# Side-chain mutations in an antibody Fv modelled against defensin-like protein 229

The target was defensin-like protein 229 from *Arabidopsis thaliana*.

Target sequence: HVREVKSVETKAKRVKKVCEKAQVFEQNCGWDGNKTCIRGFNKIKEYPFHCECGIYDAPNSRRICKCKFPYSPC

Starting Fv, numbered sequentially along each chain: VH: EVQLVQSGAEVKKPGSSVKVSCKASGYTFTWYLMHWVRQAPGQGLEWIGEILAIIDITKYNQKFKDRATLTVDKSTSTAYMELSSLRSEDTAVYYCARRDLFSDNGIFDVWGQGTLVTVSS VL: DIQMTQSPSSVSASVGDRVTITCKASQSISNYLAWYQQKPGKSPKLLIYKASTLQSGVPSRFSDSGSGTDFTLTISSLQPEDFATYFCQQSYSGPRTFGGGTKVEIK

Here is the predicted structure of the unmutated complex.
């Protein structure tokens, strides 16, 4: 079990040390897009700690999730 | 500054293909959708398709799906639109335009300068 | 596909006039509508998105009203730099589609 180790360097390193992945899922963002995106990834056995949720296909409610994972690289 | 710089004007014969490039700078290329839109002389805007570089997903207007190919080169932050089997009605200015993936507005906030493609015998 | 019908196709106006341009969607697009301004030889420039939000740097004389299927762009007092072609665009679903454009010309 490997945890992400925070660097001694600045905020820019924090961004570069975090793996970011995107995925399209079938359901819309709901009222809490972060949680909806996390649940989507959890169903495929991936465990992000923070997500942004966007509308991919508005009327059919597909979402696109951009999520941060506690490891680097991806 | 965010910029989209497109390749120069092209003159093509019917039946040939054209590949227009769009070089992005000033932002993280892979996290924005790149859209392609064209404008025939004196006409409105027509959406061709979109590509999301980070996961290489494309979506095409059904009108163009058999003739248009959208690709990216992540190492040069450059998007490409290829249109094959050109006809005179494909004469237009072709634009690349960026969309913020995670704003809830779905708008094109930055546009390239346009590339005139003229199809004539 | 969602069709966007824009009217009028052109309007002749003088500096100081109030100009209205309408855009009608073939089905509800909620508030997912944007307006662009395009000057000759230039690429489109975003003015308004989400049917009511002005893009940064856009003068307050530009406004939008409407939701669902019927939208109106208003220029409350036309200025010399506003002579241009204006396009609406839906961002609700499917292929992004645009209105046919409205050319605002000096009278």
């Amino acid at each position: 079990h490997v945890r992400e180790v925070k660097s001694v360097e600045t905020k820019a390193k924090r961004v570069k040390k975090v793996c970011e992945k995107a995925q399209v899922f079938e359901q819309n963002c709901g009222w809490d897009g972060n949680k909806t995106c996390i649940r989507g990834f959890n169903k495929i056995k991936e465990y992000p700690f923070h997500c942004e949720c966007g509308i991919y296909d508005a009327p059919n409610s597909r979402r696109i999730c951009k999520c941060k994972f506690p490891y680097s690289p991806c | 500054e965010v910029q989209l710089v497109q390749s120069g004007a092209e003159v093509k014969k019917p039946g040939s293909s054209v590949k227009v490039s769009c070089k992005a700078s000033g932002y993280t290329f892979t996290w924005y959708l790149m859209h392609w839109v064209r404008q025939a002389p004196g006409q409105g805007l027509e959406w061709i398709g979109e590509i999301l570089a980070i996961i290489d997903i494309t979506k095409y207007n059904q009108k163009f799906k058999d003739r248009a190919t959208l690709t990216v080169d992540k190492s040069t932050s450059t998007a490409y639109m290829e249109l094959s089997s050109l006809r005179s009605e494909d004469t237009a200015v072709y634009y690349c335009a960026r969309r913020d993936l995670f704003s809830d507005n779905g708008i094109f906030d930055v546009w390239g300068q346009g590339t005139l493609v003229t199809v004539s015998s | 596909d969602i069709q966007m019908t824009q009217s009028p196709s052109s309007v002749s106006a003088s500096v100081g006039d109030r100009v209205t341009i309408t855009c009608k969607a073939s089905q509800s697009i909620s508030n997912y509508l944007a307006w662009y301004q395009q000057k000759p030889g230039k690429s489109p420039k975003l003015l308004i998105y989400k049917a009511s939000t002005l893009q940064s740097g856009v003068p307050s004389r530009f406004s939008d009203s409407g939701s669902g299927t019927d939208f109106t762009l208003t220029i409350s007092s036309l200025q010399p730099e506003d002579f241009a072609t204006y396009f609406c665009q839906q961002s609700y679903s499917g292929p992004r589609t645009f209105g046919g454009g409205t050319k605002v010309e000096i009278k």

All structures and outcomes below were computed rather than measured, and real binding may differ.

## 1. VH W31Y

The mutation VH W31Y, in CDR-H1, came out behind the starting design in the prediction. The tryptophan had rested against target A22 and K66, whereas the tyrosine design could not be placed reliably. The smaller ring may have covered too little of this surface. The starting design remained the reference.

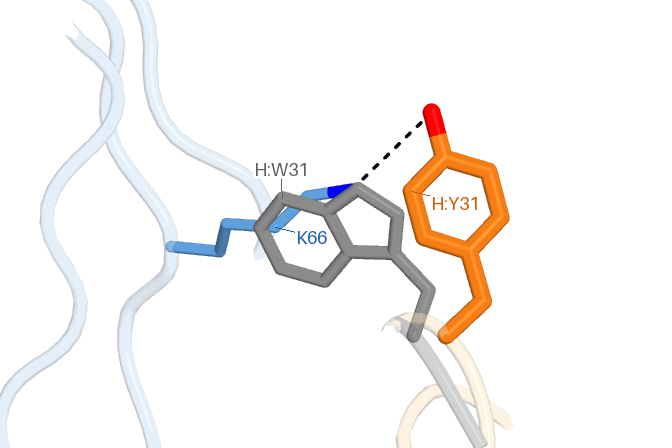
VH W31Y with target K66, the old binder laid onto the new pose (old side chain gray, new one orange, target residues blue). Here and below, any dashes link polar atoms that lie close in one sampled model; the discussion ignores those that don't recur across predictions.

## 2. VH I57F

In CDR-H2, VH I57F was about level by the score and was not kept. Isoleucine had only grazed target V24 and Y56. Phenylalanine settled against Y56, as did VH L101, but the added packing brought no evident benefit.

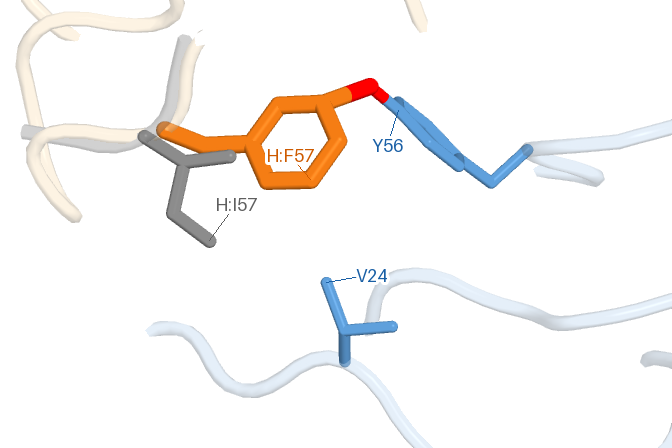
VH I57F with target V24 and Y56.

## 3. VH W31L and VH I57A

Combining VH W31L with VH I57A was probably inferior by the score, and the reference stood. No dependable pose emerged. Both mutations removed nonpolar bulk, one beside target A22 and K66 and the other near V24 and Y56, but their effects could not be separated.

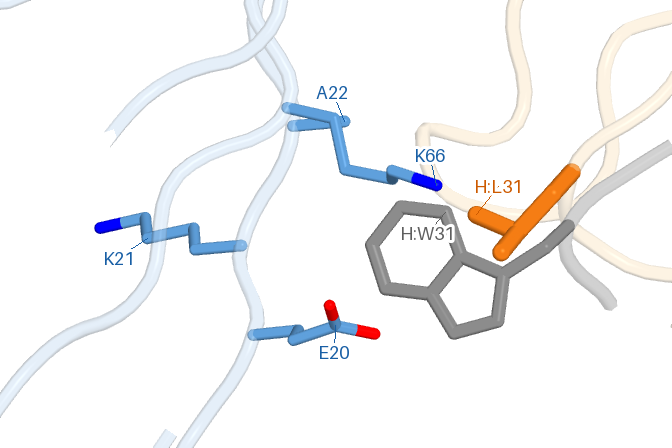
VH W31L with target E20, K21, A22 and K66.

## 4. VH I55M

Predicted affinity was essentially unchanged by VH I55M in CDR-H2, which was set aside. The side chain's contacts moved from target A22 to Q23 and V24, while VH L52 and I57 gained packing against target Y56. However, VH W31, VH F102 and VL Y92 lost touch with target A22, C53 and A58, respectively, and VH E50 approached the similarly charged target D57. These gains and losses may have cancelled.

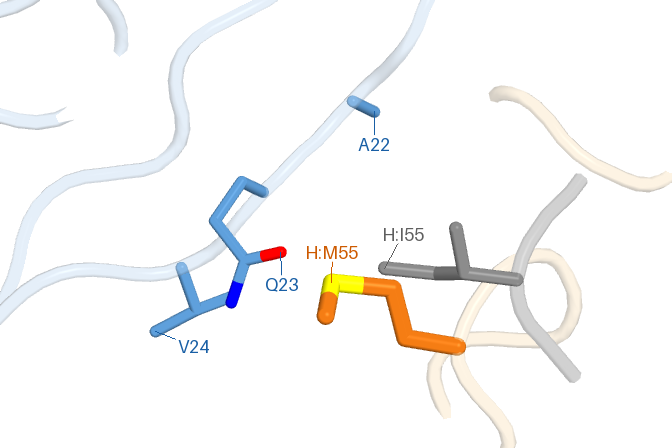
VH I55M with target A22, Q23 and V24.

## 5. VL Y92F

With VL Y92F in CDR-L3, the design came out slightly ahead in the prediction and became the reference. Tyrosine had lain against A58 and P59 in a target loop, and phenylalanine kept only the P59 contact. An aromatic ring can pack against proline without a hydroxyl, although the contacts did not explain the small gain.

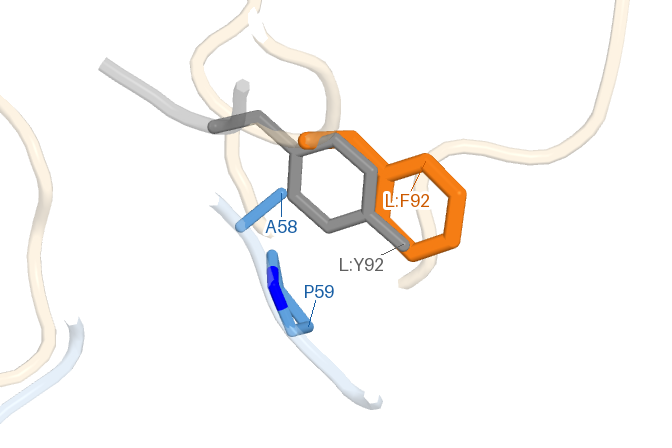
VL Y92F with target A58 and P59.

## 6. VH W31L

On its own, VH W31L was expected to reduce affinity, and it was not retained. The tryptophan's packing against target A22 and K66 gave way to an uncertain pose. Since leucine is also nonpolar, hydrophobicity alone appeared insufficient here.

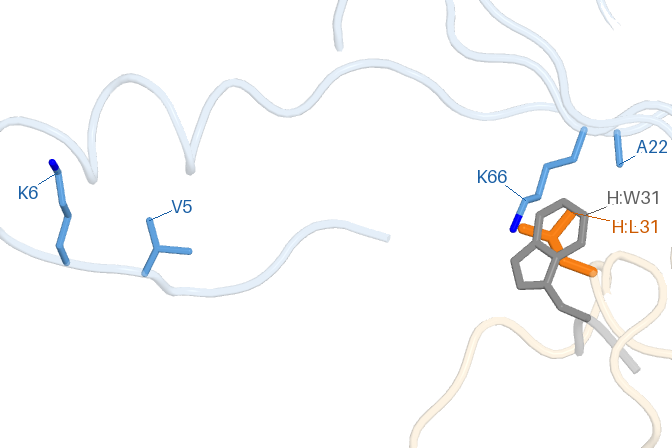
VH W31L with target V5, K6, A22 and K66.

## 7. VH F102K and VL Y32E

The design pairing VH F102K in CDR-H3 with VL Y32E in CDR-L1 was superior by the score, and both mutations entered the reference. Phenylalanine had spread across target E52, C53, G54, I64 and K66. Lysine instead formed a salt bridge with E52, giving that acidic group a partner of opposite charge. VL residue 32 touched target P59 both before and after.

The pose also shifted: VH W31 left target A22 and gained E52 and C53, while VH L33 met target Y56. The salt bridge was a plausible source of the gain, but this design alone could not assign credit to either mutation.

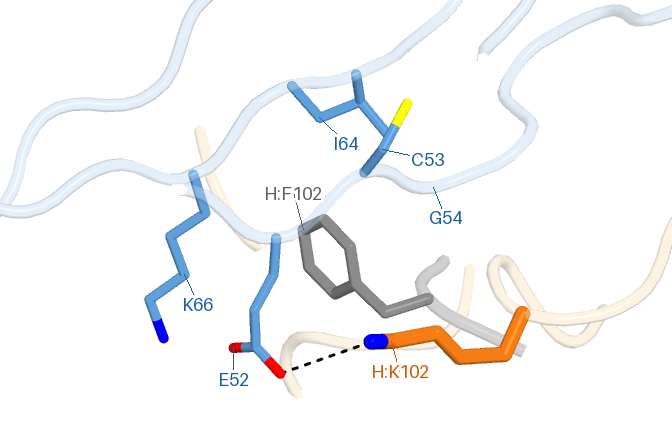
VH F102K with target E52, C53, G54, I64 and K66.

## 8. VH K102F

The reversion VH K102F fell far behind in the prediction, so lysine stayed. The salt bridge to target E52 was removed, and the Fv no longer had a well-defined placement. This supported an important role for the lysine, at least alongside VL E32. The VL glutamate alone did not reproduce the earlier gain.

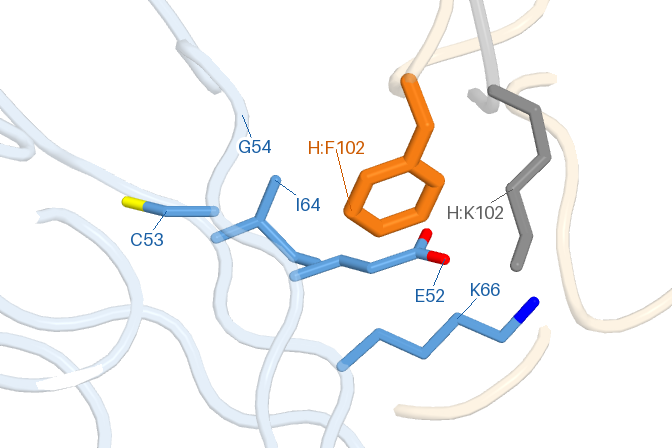
VH K102F with target E52, C53, G54, I64 and K66, the old binder laid onto the new pose.

## 9. VH W31Y and VL F92Y

Together, VH W31Y and VL F92Y were far inferior by the score, and neither was kept. In the reference, VH W31 had touched target E52, C53 and K66, and VL F92 had touched P59. The new pose was too uncertain to interpret. Design 1 made loss of the tryptophan the likelier cause, although this pairing did not isolate it.

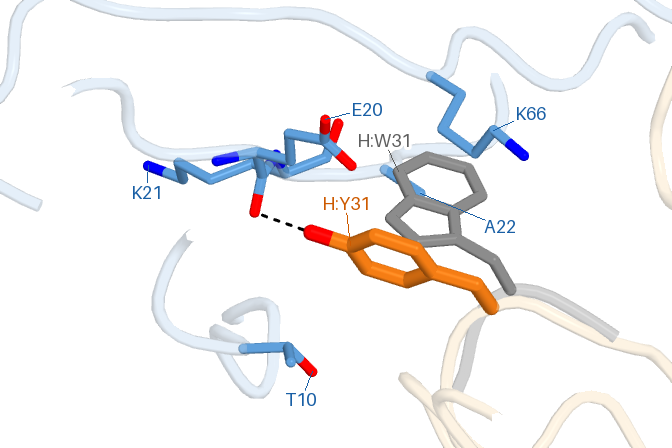
VH W31Y with target T10, E20, K21, A22 and K66, the old binder superposed on the new pose.

## 10. VH W31Y and VH K102F

Introducing VH W31Y with VH K102F was expected to reduce affinity sharply, leaving the reference unchanged. Both original side chains had engaged target E52, one through packing and the other through charge. Without them, no trustworthy pose was found, consistent with designs 1 and 8.

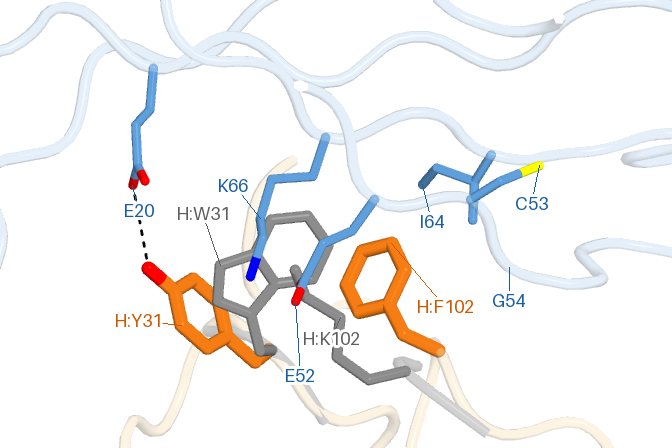
VH K102F and W31Y with target E20, E52, C53, G54, I64 and K66, the old binder laid onto the new pose.

## 11. VH I54L

The CDR-H2 mutation VH I54L was expected to enhance affinity slightly and was carried into the reference. Isoleucine had only brushed target A22 and I64, whereas leucine nestled against both and reached K66. The two isomers are the same size, so branching farther from the backbone probably suited this patch better.

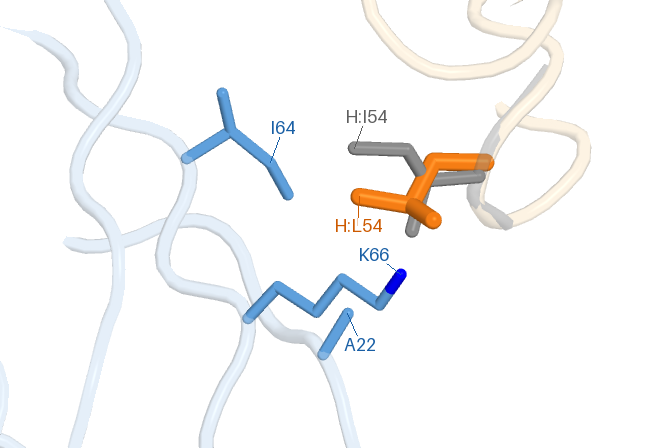
VH I54L with target A22, I64 and K66.

## 12. VL F92Y

Restoring tyrosine through VL F92Y made no appreciable difference to the prediction, and phenylalanine stayed. In this reference, it made only marginal contact with target P59 and N60. Tyrosine leaned on P59 and added a backbone hydrogen bond with N60. Taken with design 5, this suggested little preference between the two rings.

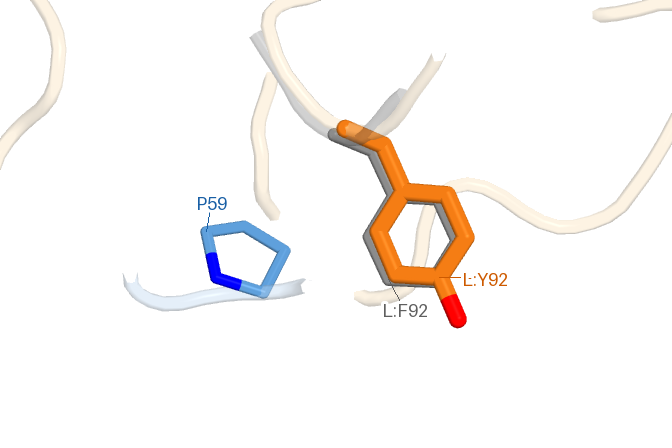
VL F92Y with target P59.

## 13. VH W31Y

Applied alone to the current reference, VH W31Y came out far behind in the prediction and was discarded. The tryptophan had again lain against target E52, C53 and K66, and tyrosine again left the pose unresolved. The broad indole ring therefore seemed important both before and after the shift in pose.

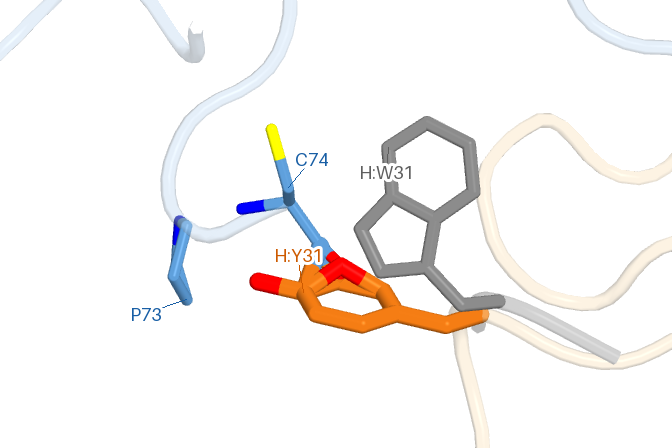
VH W31Y with target P73 and C74, the old binder superposed on the new pose.

## 14. VH S103K

By the score, VH S103K in CDR-H3 roughly tied with the reference, and it was not adopted. Serine and lysine each only skimmed target I55. Elsewhere, VH W31 gained a hydrogen bond to target E52, and VH L54 and I55 reached target V8, while VH D104 lost its packing against target I55. The added charge had no apparent partner.

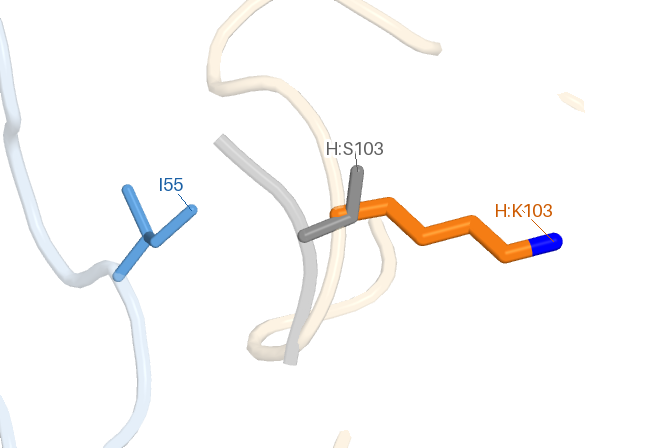
VH S103K with target I55, the old binder laid onto the new pose.

## The final design and what the predictions favored

Design 11 was the best overall, carrying VH I54L, VH F102K, VL Y32E and VL Y92F. It was far superior to the starting design by the score, and its interface was predicted with moderate confidence.

Final sequence: VH: EVQLVQSGAEVKKPGSSVKVSCKASGYTFTWYLMHWVRQAPGQGLEWIGEILALIDITKYNQKFKDRATLTVDKSTSTAYMELSSLRSEDTAVYYCARRDLKSDNGIFDVWGQGTLVTVSS VL: DIQMTQSPSSVSASVGDRVTITCKASQSISNELAWYQQKPGKSPKLLIYKASTLQSGVPSRFSDSGSGTDFTLTISSLQPEDFATYFCQQSFSGPRTFGGGTKVEIK

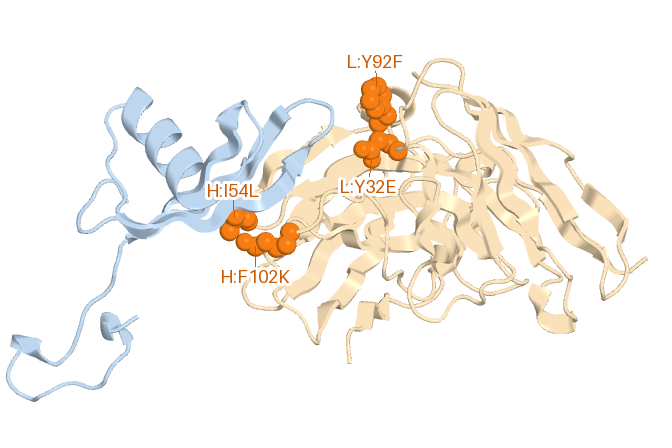
The final complex, with the target pale blue, the Fv pale orange and side chains that differ from the start as orange spheres.

The predictions most clearly favored tryptophan at VH 31, against target E52, C53 and K66, and lysine at VH 102, paired with target E52. Beside them, the aliphatic VH residues L33, L52, L54, I55 and I57 covered the target strands around A22, V24, Y56 and I64, with leucine slightly preferred at VH 54.

Several contacts in the final model were never tested by mutation. VH K59 formed a salt bridge with target D57, VH R99 and L101 hydrogen-bonded to the backbone of target Y56 and I55, respectively, and VH D104 rested against target I55. The VL contribution appeared smaller, with E32 against target P59 and either phenylalanine or tyrosine tolerated at VL 92.

The changes to avoid were tyrosine or leucine at VH 31 and, with VL E32 present, phenylalanine at VH 102. Methionine at VH 55, phenylalanine at VH 57 and lysine at VH 103 altered contacts without improving predicted affinity.